Tuning a minibinder against an AsnC/Lrp ligand binding domain protein

The surface covered by this 73-residue minibinder was a largely helical, hydrophobic patch, interrupted by a few charged side chains. It belonged to the transcription regulator AsnC/Lrp ligand binding domain-containing protein from Burkholderiales, and the binder laid two helices across it.

Target sequence: MITPNKFISFDQSVLAKLPALQIDKKTIGIHDLYMTVSGEFENIDEFIYALDVLYILNEVNVDFDLRTVTYVD

Starting binder: MSFKELLIIRIEFTKGLVIKYGIKDPEKLLKKAVKFLRFLREELVGPDDVSDEEIEELIKKAAEELAEYFKNN

Folding the sequences together gives this model.
Amino acid sequence: MITPNKFISFDQSVLAKLPALQIDKKTIGIHDLYMTVSGEFENIDEFIYALDVLYILNEVNVDFDLRTVTYVD
Amino acid sequence: MSFKELLIIRIEFTKGLVIKYGIKDPEKLLKKAVKFLRFLREELVGPDDVSDEEIEELIKKAAEELAEYFKNN
């Protein structure tokens, strides 16, 4: 069992970094997005988690074939 | 952290959203979140070692925990 405080700290850290995913393009490839914003994240796991938060919240749409993210207006 | 740990953190976050917003089909949202997280992991990192069966069990347990929460609240 992993302590809840460790997971809460990770969530809070990543949620504070969500603004870093706001870029001035409507649509961007997932690899290109990571390369653009990677400096704002500790590691790839933080980026993956953050982008998934936006997806759950319907802030982005994903094209799984083109591997692109489109920001919802 | 391990991919399984990341999945657990995502599931707990999603449970929180279900509770906060009264989401009516929590299993659908849980599946959406987990599938995209796996997609991102495979795209940016590589294949994971968490089986489809393990994932279904994690989602089922989370759905049961949500049902218990709403029964008591």

All structures and binding effects here were predicted by computation, and none was measured in a laboratory. Each candidate was compared with its parent sequence, the best design up to that point. Mutated residues belong to the binder, and the residues they touch belong to the target.

1. E43R and L44V altered helix 2, where E43 hydrogen-bonded to target H31 and formed a salt bridge with R67, while L44 touched target I30, H31, I44 and F47. With both in place, predicted binding was far looser, and the parent sequence stayed. No reliable bound arrangement emerged. Repulsion from target R67, the shorter valine, or both may have been responsible.

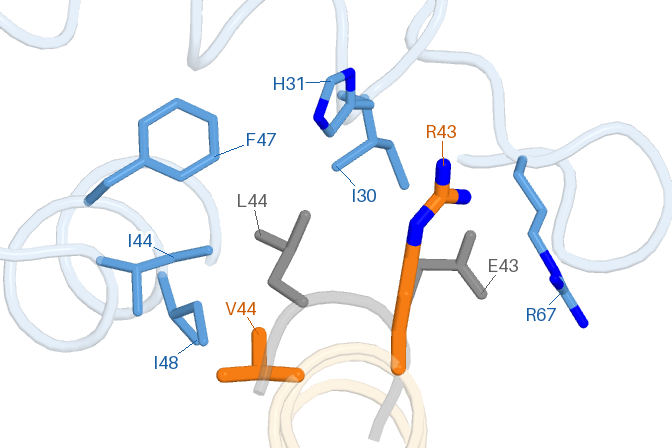
E43R and L44V, with old side chains gray and new ones orange, near target H31, I44, F47 and R67 in blue. Dashes in these pictures mark polar contacts in a single prediction; the text goes by what most predictions agree on, which may be fewer bonds.

2. M1V changed the first residue, which touched target F10, and L29K replaced a helix 2 leucine resting on target I56. Carrying both, the modelled complex appeared far less stable, so they were dropped. V1 kept its contact but K29 found no steady partner, suggesting a cost to uncovering hydrophobic I56.

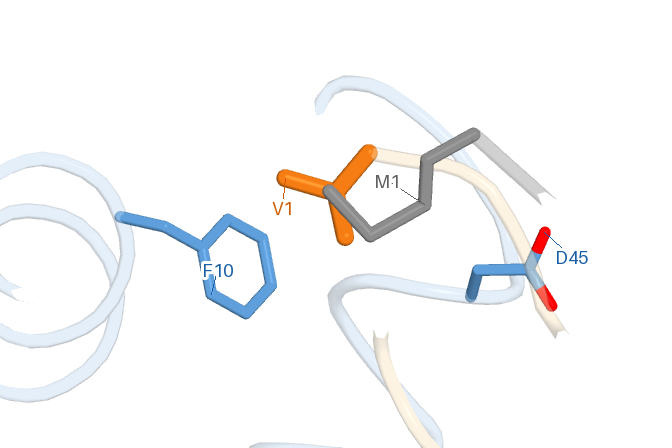
M1V beside target F10 and D45.

3. K32L and F39W lay in helix 2, where K32 touched target Y55 and hydrogen-bonded to N58, and F39 met target I30 and F64. The computed change in binding was a decrease, and neither was kept. W39 additionally reached target V62 and R67, but the N58 bond vanished, as did one from binder E43 to target H31. These losses may have outweighed the added packing.

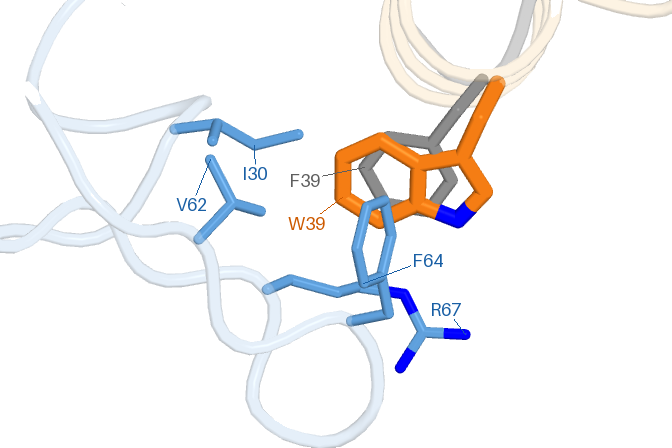
F39W among target I30, V62, F64 and R67.

4. L40I changed a helix 2 leucine lying against target I30, I48 and L51, and S51D a loop residue without steady contacts. The pair sharply lowered predicted affinity and was discarded. I40 kept the same partners and D51 gained none, so the contacts did not explain the drop.

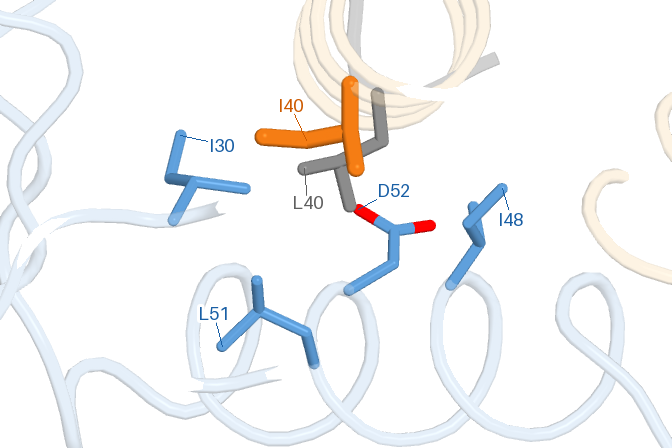
L40I with target I30, I48, L51 and D52.

5. L6M replaced a helix 1 leucine touching target F10, D45 and Y49, while L29W enlarged the residue on target I56. Once mutated, the binder was expected to hold more loosely, and the parent sequence stood. W29 still met I56, but M6 traded F10 and Y49 for target I48, perhaps giving up useful aromatic packing.

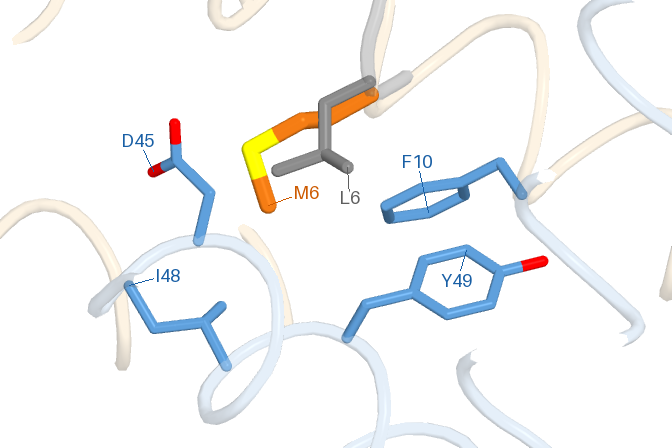
L6M near target F10, D45, I48 and Y49.

6. F39I, alone, removed the ring that met target I30 and F64. The modelled complex appeared far less stable, and the mutation was dropped. I39 reached only F64, and binder E43 lost its hydrogen bonds to target H31. The ring probably spanned a gap that the shorter, branched isoleucine could not.

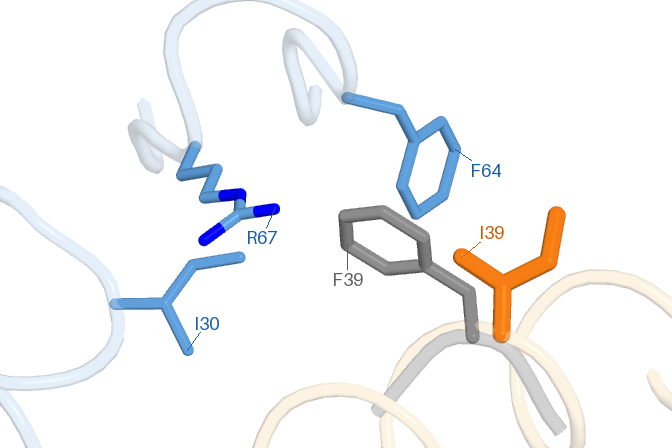
F39I facing target I30, F64 and R67.

7. I9L changed a helix 1 residue on target F7, F10 and Y49, and E43D shortened the acid facing target H31 and R67. The computed change in binding was negligible, so the parent sequence remained. L9 kept its partners and added a backbone hydrogen bond to Y49, while D43 retained the salt bridge and one H31 bond. Both apparently preserved the chemistry that mattered.

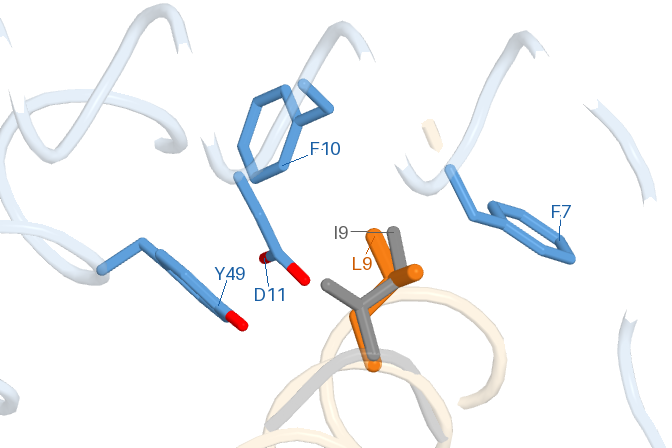
I9L beside target F7, F10, D11 and Y49.

8. A33G removed a helix 2 methyl group touching target I56, and D48H changed a loop residue with no steady partner. Together they raised predicted affinity and entered the parent sequence. G33 only grazed target D52 and I56, and H48 stayed unengaged, but binder R10 and K32 gained hydrogen bonds to target Y49 and the Y55 backbone, respectively. The helices may have settled differently, though neither mutation could be credited alone.

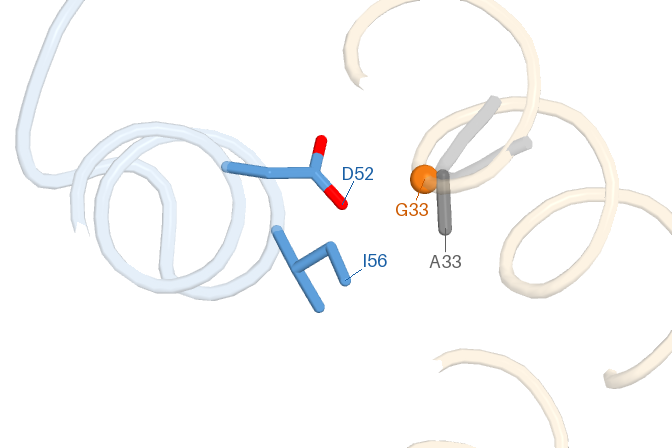
A33G opposite target D52 and I56.

9. F36H replaced a helix 2 ring surrounded by target I30, L51, D52, Y55, V62 and F64. With histidine there, predicted binding was far looser, and the candidate was set aside. H36 hydrogen-bonded to D52 but lost I30 and L51, suggesting that a polar ring suited this mostly nonpolar pocket poorly.

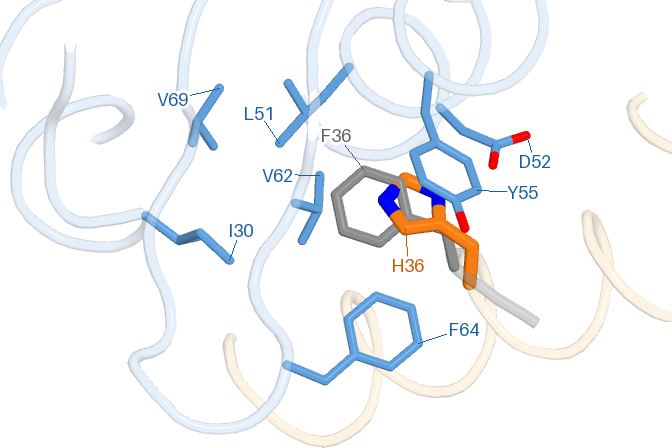
F36H among target I30, L51, D52, Y55, V62 and F64.

10. I9V trimmed the residue on target F7, F10 and Y49, while L44F enlarged the one on target I30, H31, I44 and F47. Carrying both, the modelled complex appeared more stable, and this candidate became the parent sequence. F44 added target Y34 and I48, while V9 lost F10 but made a backbone hydrogen bond to Y49. Fuller packing by the ring was a plausible cause, though it was not tested separately.

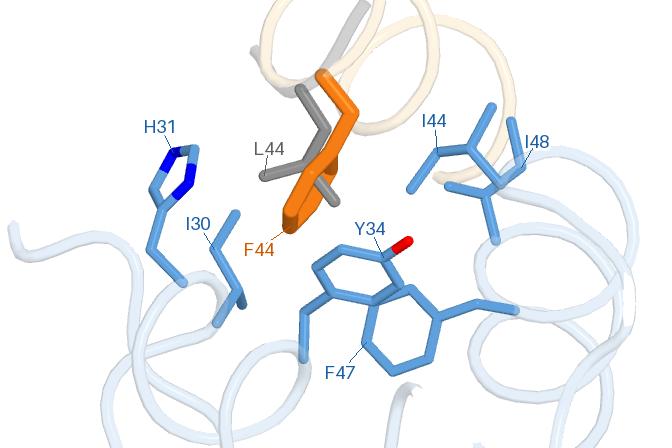
L44F amid target I30, H31, Y34, I44, F47 and I48.

11. L6G and F13L shrank two helix 1 residues: L6 touched target F10, D45, I48 and Y49, and F13 touched target L15 and V53. Computed binding decreased, and neither was retained. G6 merely brushed Y49, and L13 exchanged V53 for target D11. Lost hydrophobic contact or glycine's flexibility could have weakened the helix's hold.

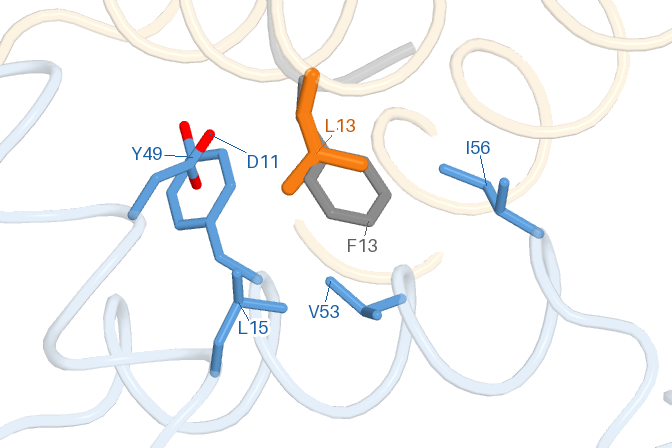
F13L near target D11, L15 and V53.

12. F13L and F39A removed the rings lying on target L15 and V53 and on target I30 and F64, respectively. They greatly lowered predicted affinity and were discarded. L13 shifted to target Y49 and I56, and A39 kept only F64, so both helices probably lost support.

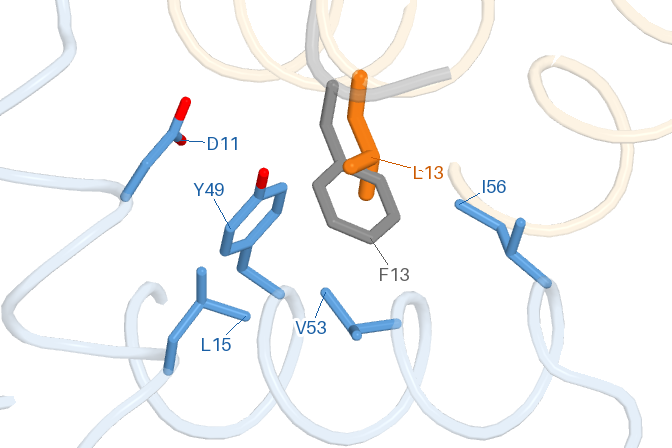
F13L with target L15, Y49, V53 and I56.

13. E12L replaced a helix 1 glutamate that just skimmed target T3. The mutated binder was predicted to bind about as before, leaving the parent sequence unchanged. L12 only grazed target T3 and F7, and presumably sat too near the rim to matter.

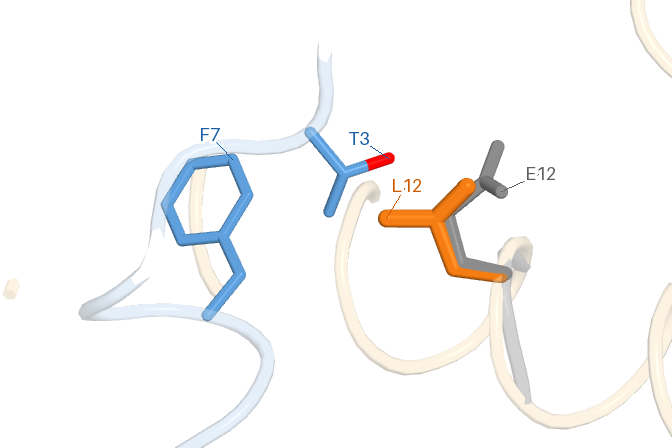
E12L beside target T3 and F7.

14. R10L replaced a helix 1 arginine that hydrogen-bonded to target Y49, formed a salt bridge with D52, and touched V53 and I56. The modelled complex appeared more stable, and the mutation joined the parent sequence. L10 lay against Y49, D52 and I56 without those polar bonds. Burying a charge means stripping away water, and the arginine's bonds may not have repaid that cost.

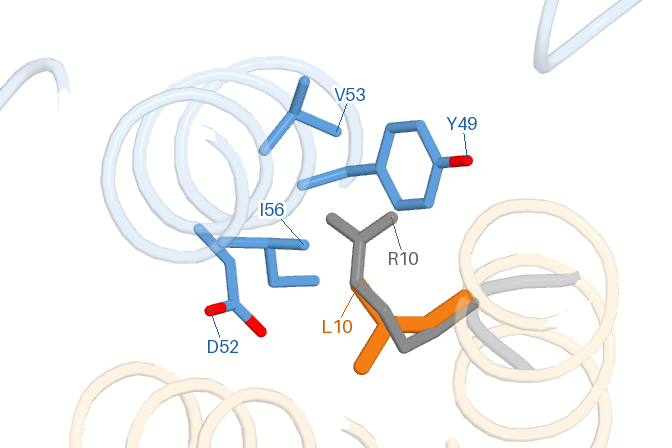
R10L facing target Y49, D52, V53 and I56.

15. F36K put a charge where the ring met target L51, D52, Y55, V62 and F64. The computed change in binding was a large decrease, so F36 stayed. K36 hydrogen-bonded to the V62 backbone but lost L51 and D52. As with histidine, a new bond seemed poor compensation for hydrophobic filling.

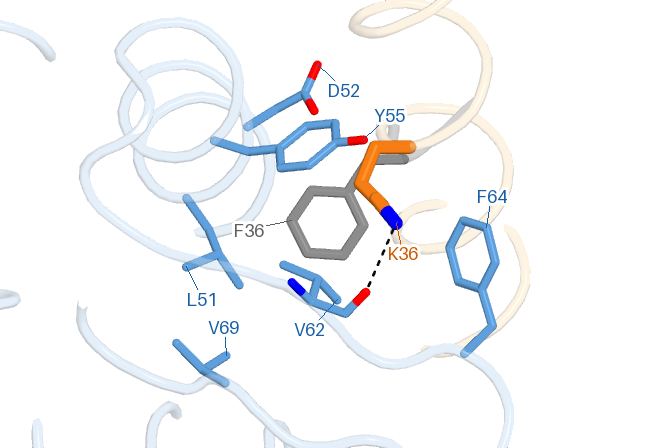
F36K among target L51, D52, Y55, V62 and F64.

16. F13L and F39V replaced the ring on target L15 and V53 and the ring now on target I30, F64 and R67. The pair lowered predicted affinity and was dropped. L13 kept its partners and added target Y49, whereas V39 held only F64, again suggesting that smaller residues fell short there.

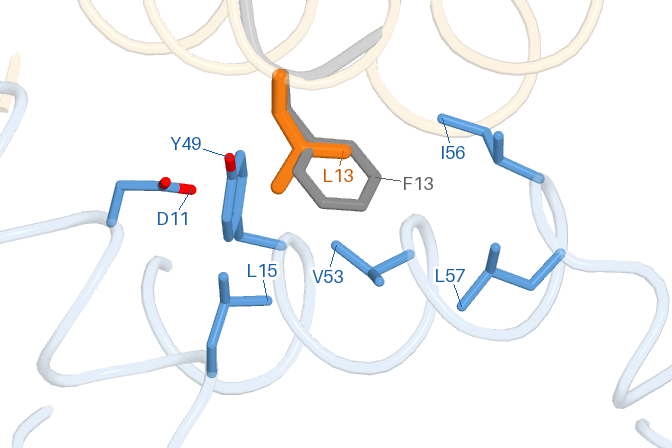
F13L beside target L15, Y49 and V53.

17. L6F enlarged the residue on target F10, D45, I48 and Y49, and F36L shrank the one on target L51, D52, Y55, V62 and F64. With both in place, predicted binding was looser, and the parent sequence stood. Both residues kept their partners, leaving the cause unclear, although binder L37 lost target I48 and D52.

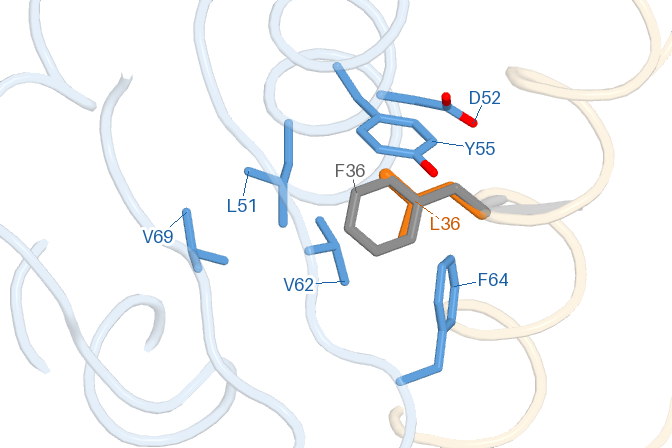
F36L amid target L51, D52, Y55, V62 and F64.

The best design was candidate 14, which carried I9V, R10L, A33G, L44F and D48H. It was predicted to bind far better than the starting binder, with a confidently modelled interface.

Final binder: MSFKELLIVLIEFTKGLVIKYGIKDPEKLLKKGVKFLRFLREEFVGPHDVSDEEIEELIKKAAEELAEYFKNN

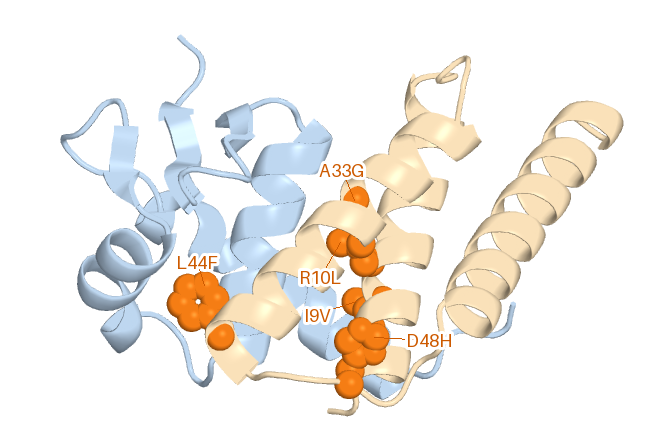
The final complex, with the target pale blue, the binder pale orange and side chains that differ from the start as orange spheres.

For this target, the predictions favored an aromatic face on binder helix 2: F36 against target L51, Y55, V62 and F64, F39 spanning target I30 and F64, and F44 reaching target Y34 and F47. Around these, the favored binders had leucines at 29 and 40, lysine at 32, glycine at 33 and an acid at 43 facing target H31 and R67. On helix 1 they had L6, F13 and a branched hydrophobic residue at 9, with leucine preferred over arginine at 10. Among these positions, only 10, 36 and 39 were tested singly, so the other preferences were less certain.

The predictions argued most directly against polar or charged residues at binder position 36 and against a smaller side chain at 39. Paired mutations also cast doubt on positive charge at 29 or 43, tryptophan at 39 and isoleucine at 40. Overall, they favored well-fitted hydrophobic side chains over hydrogen bonds gained at the expense of packing.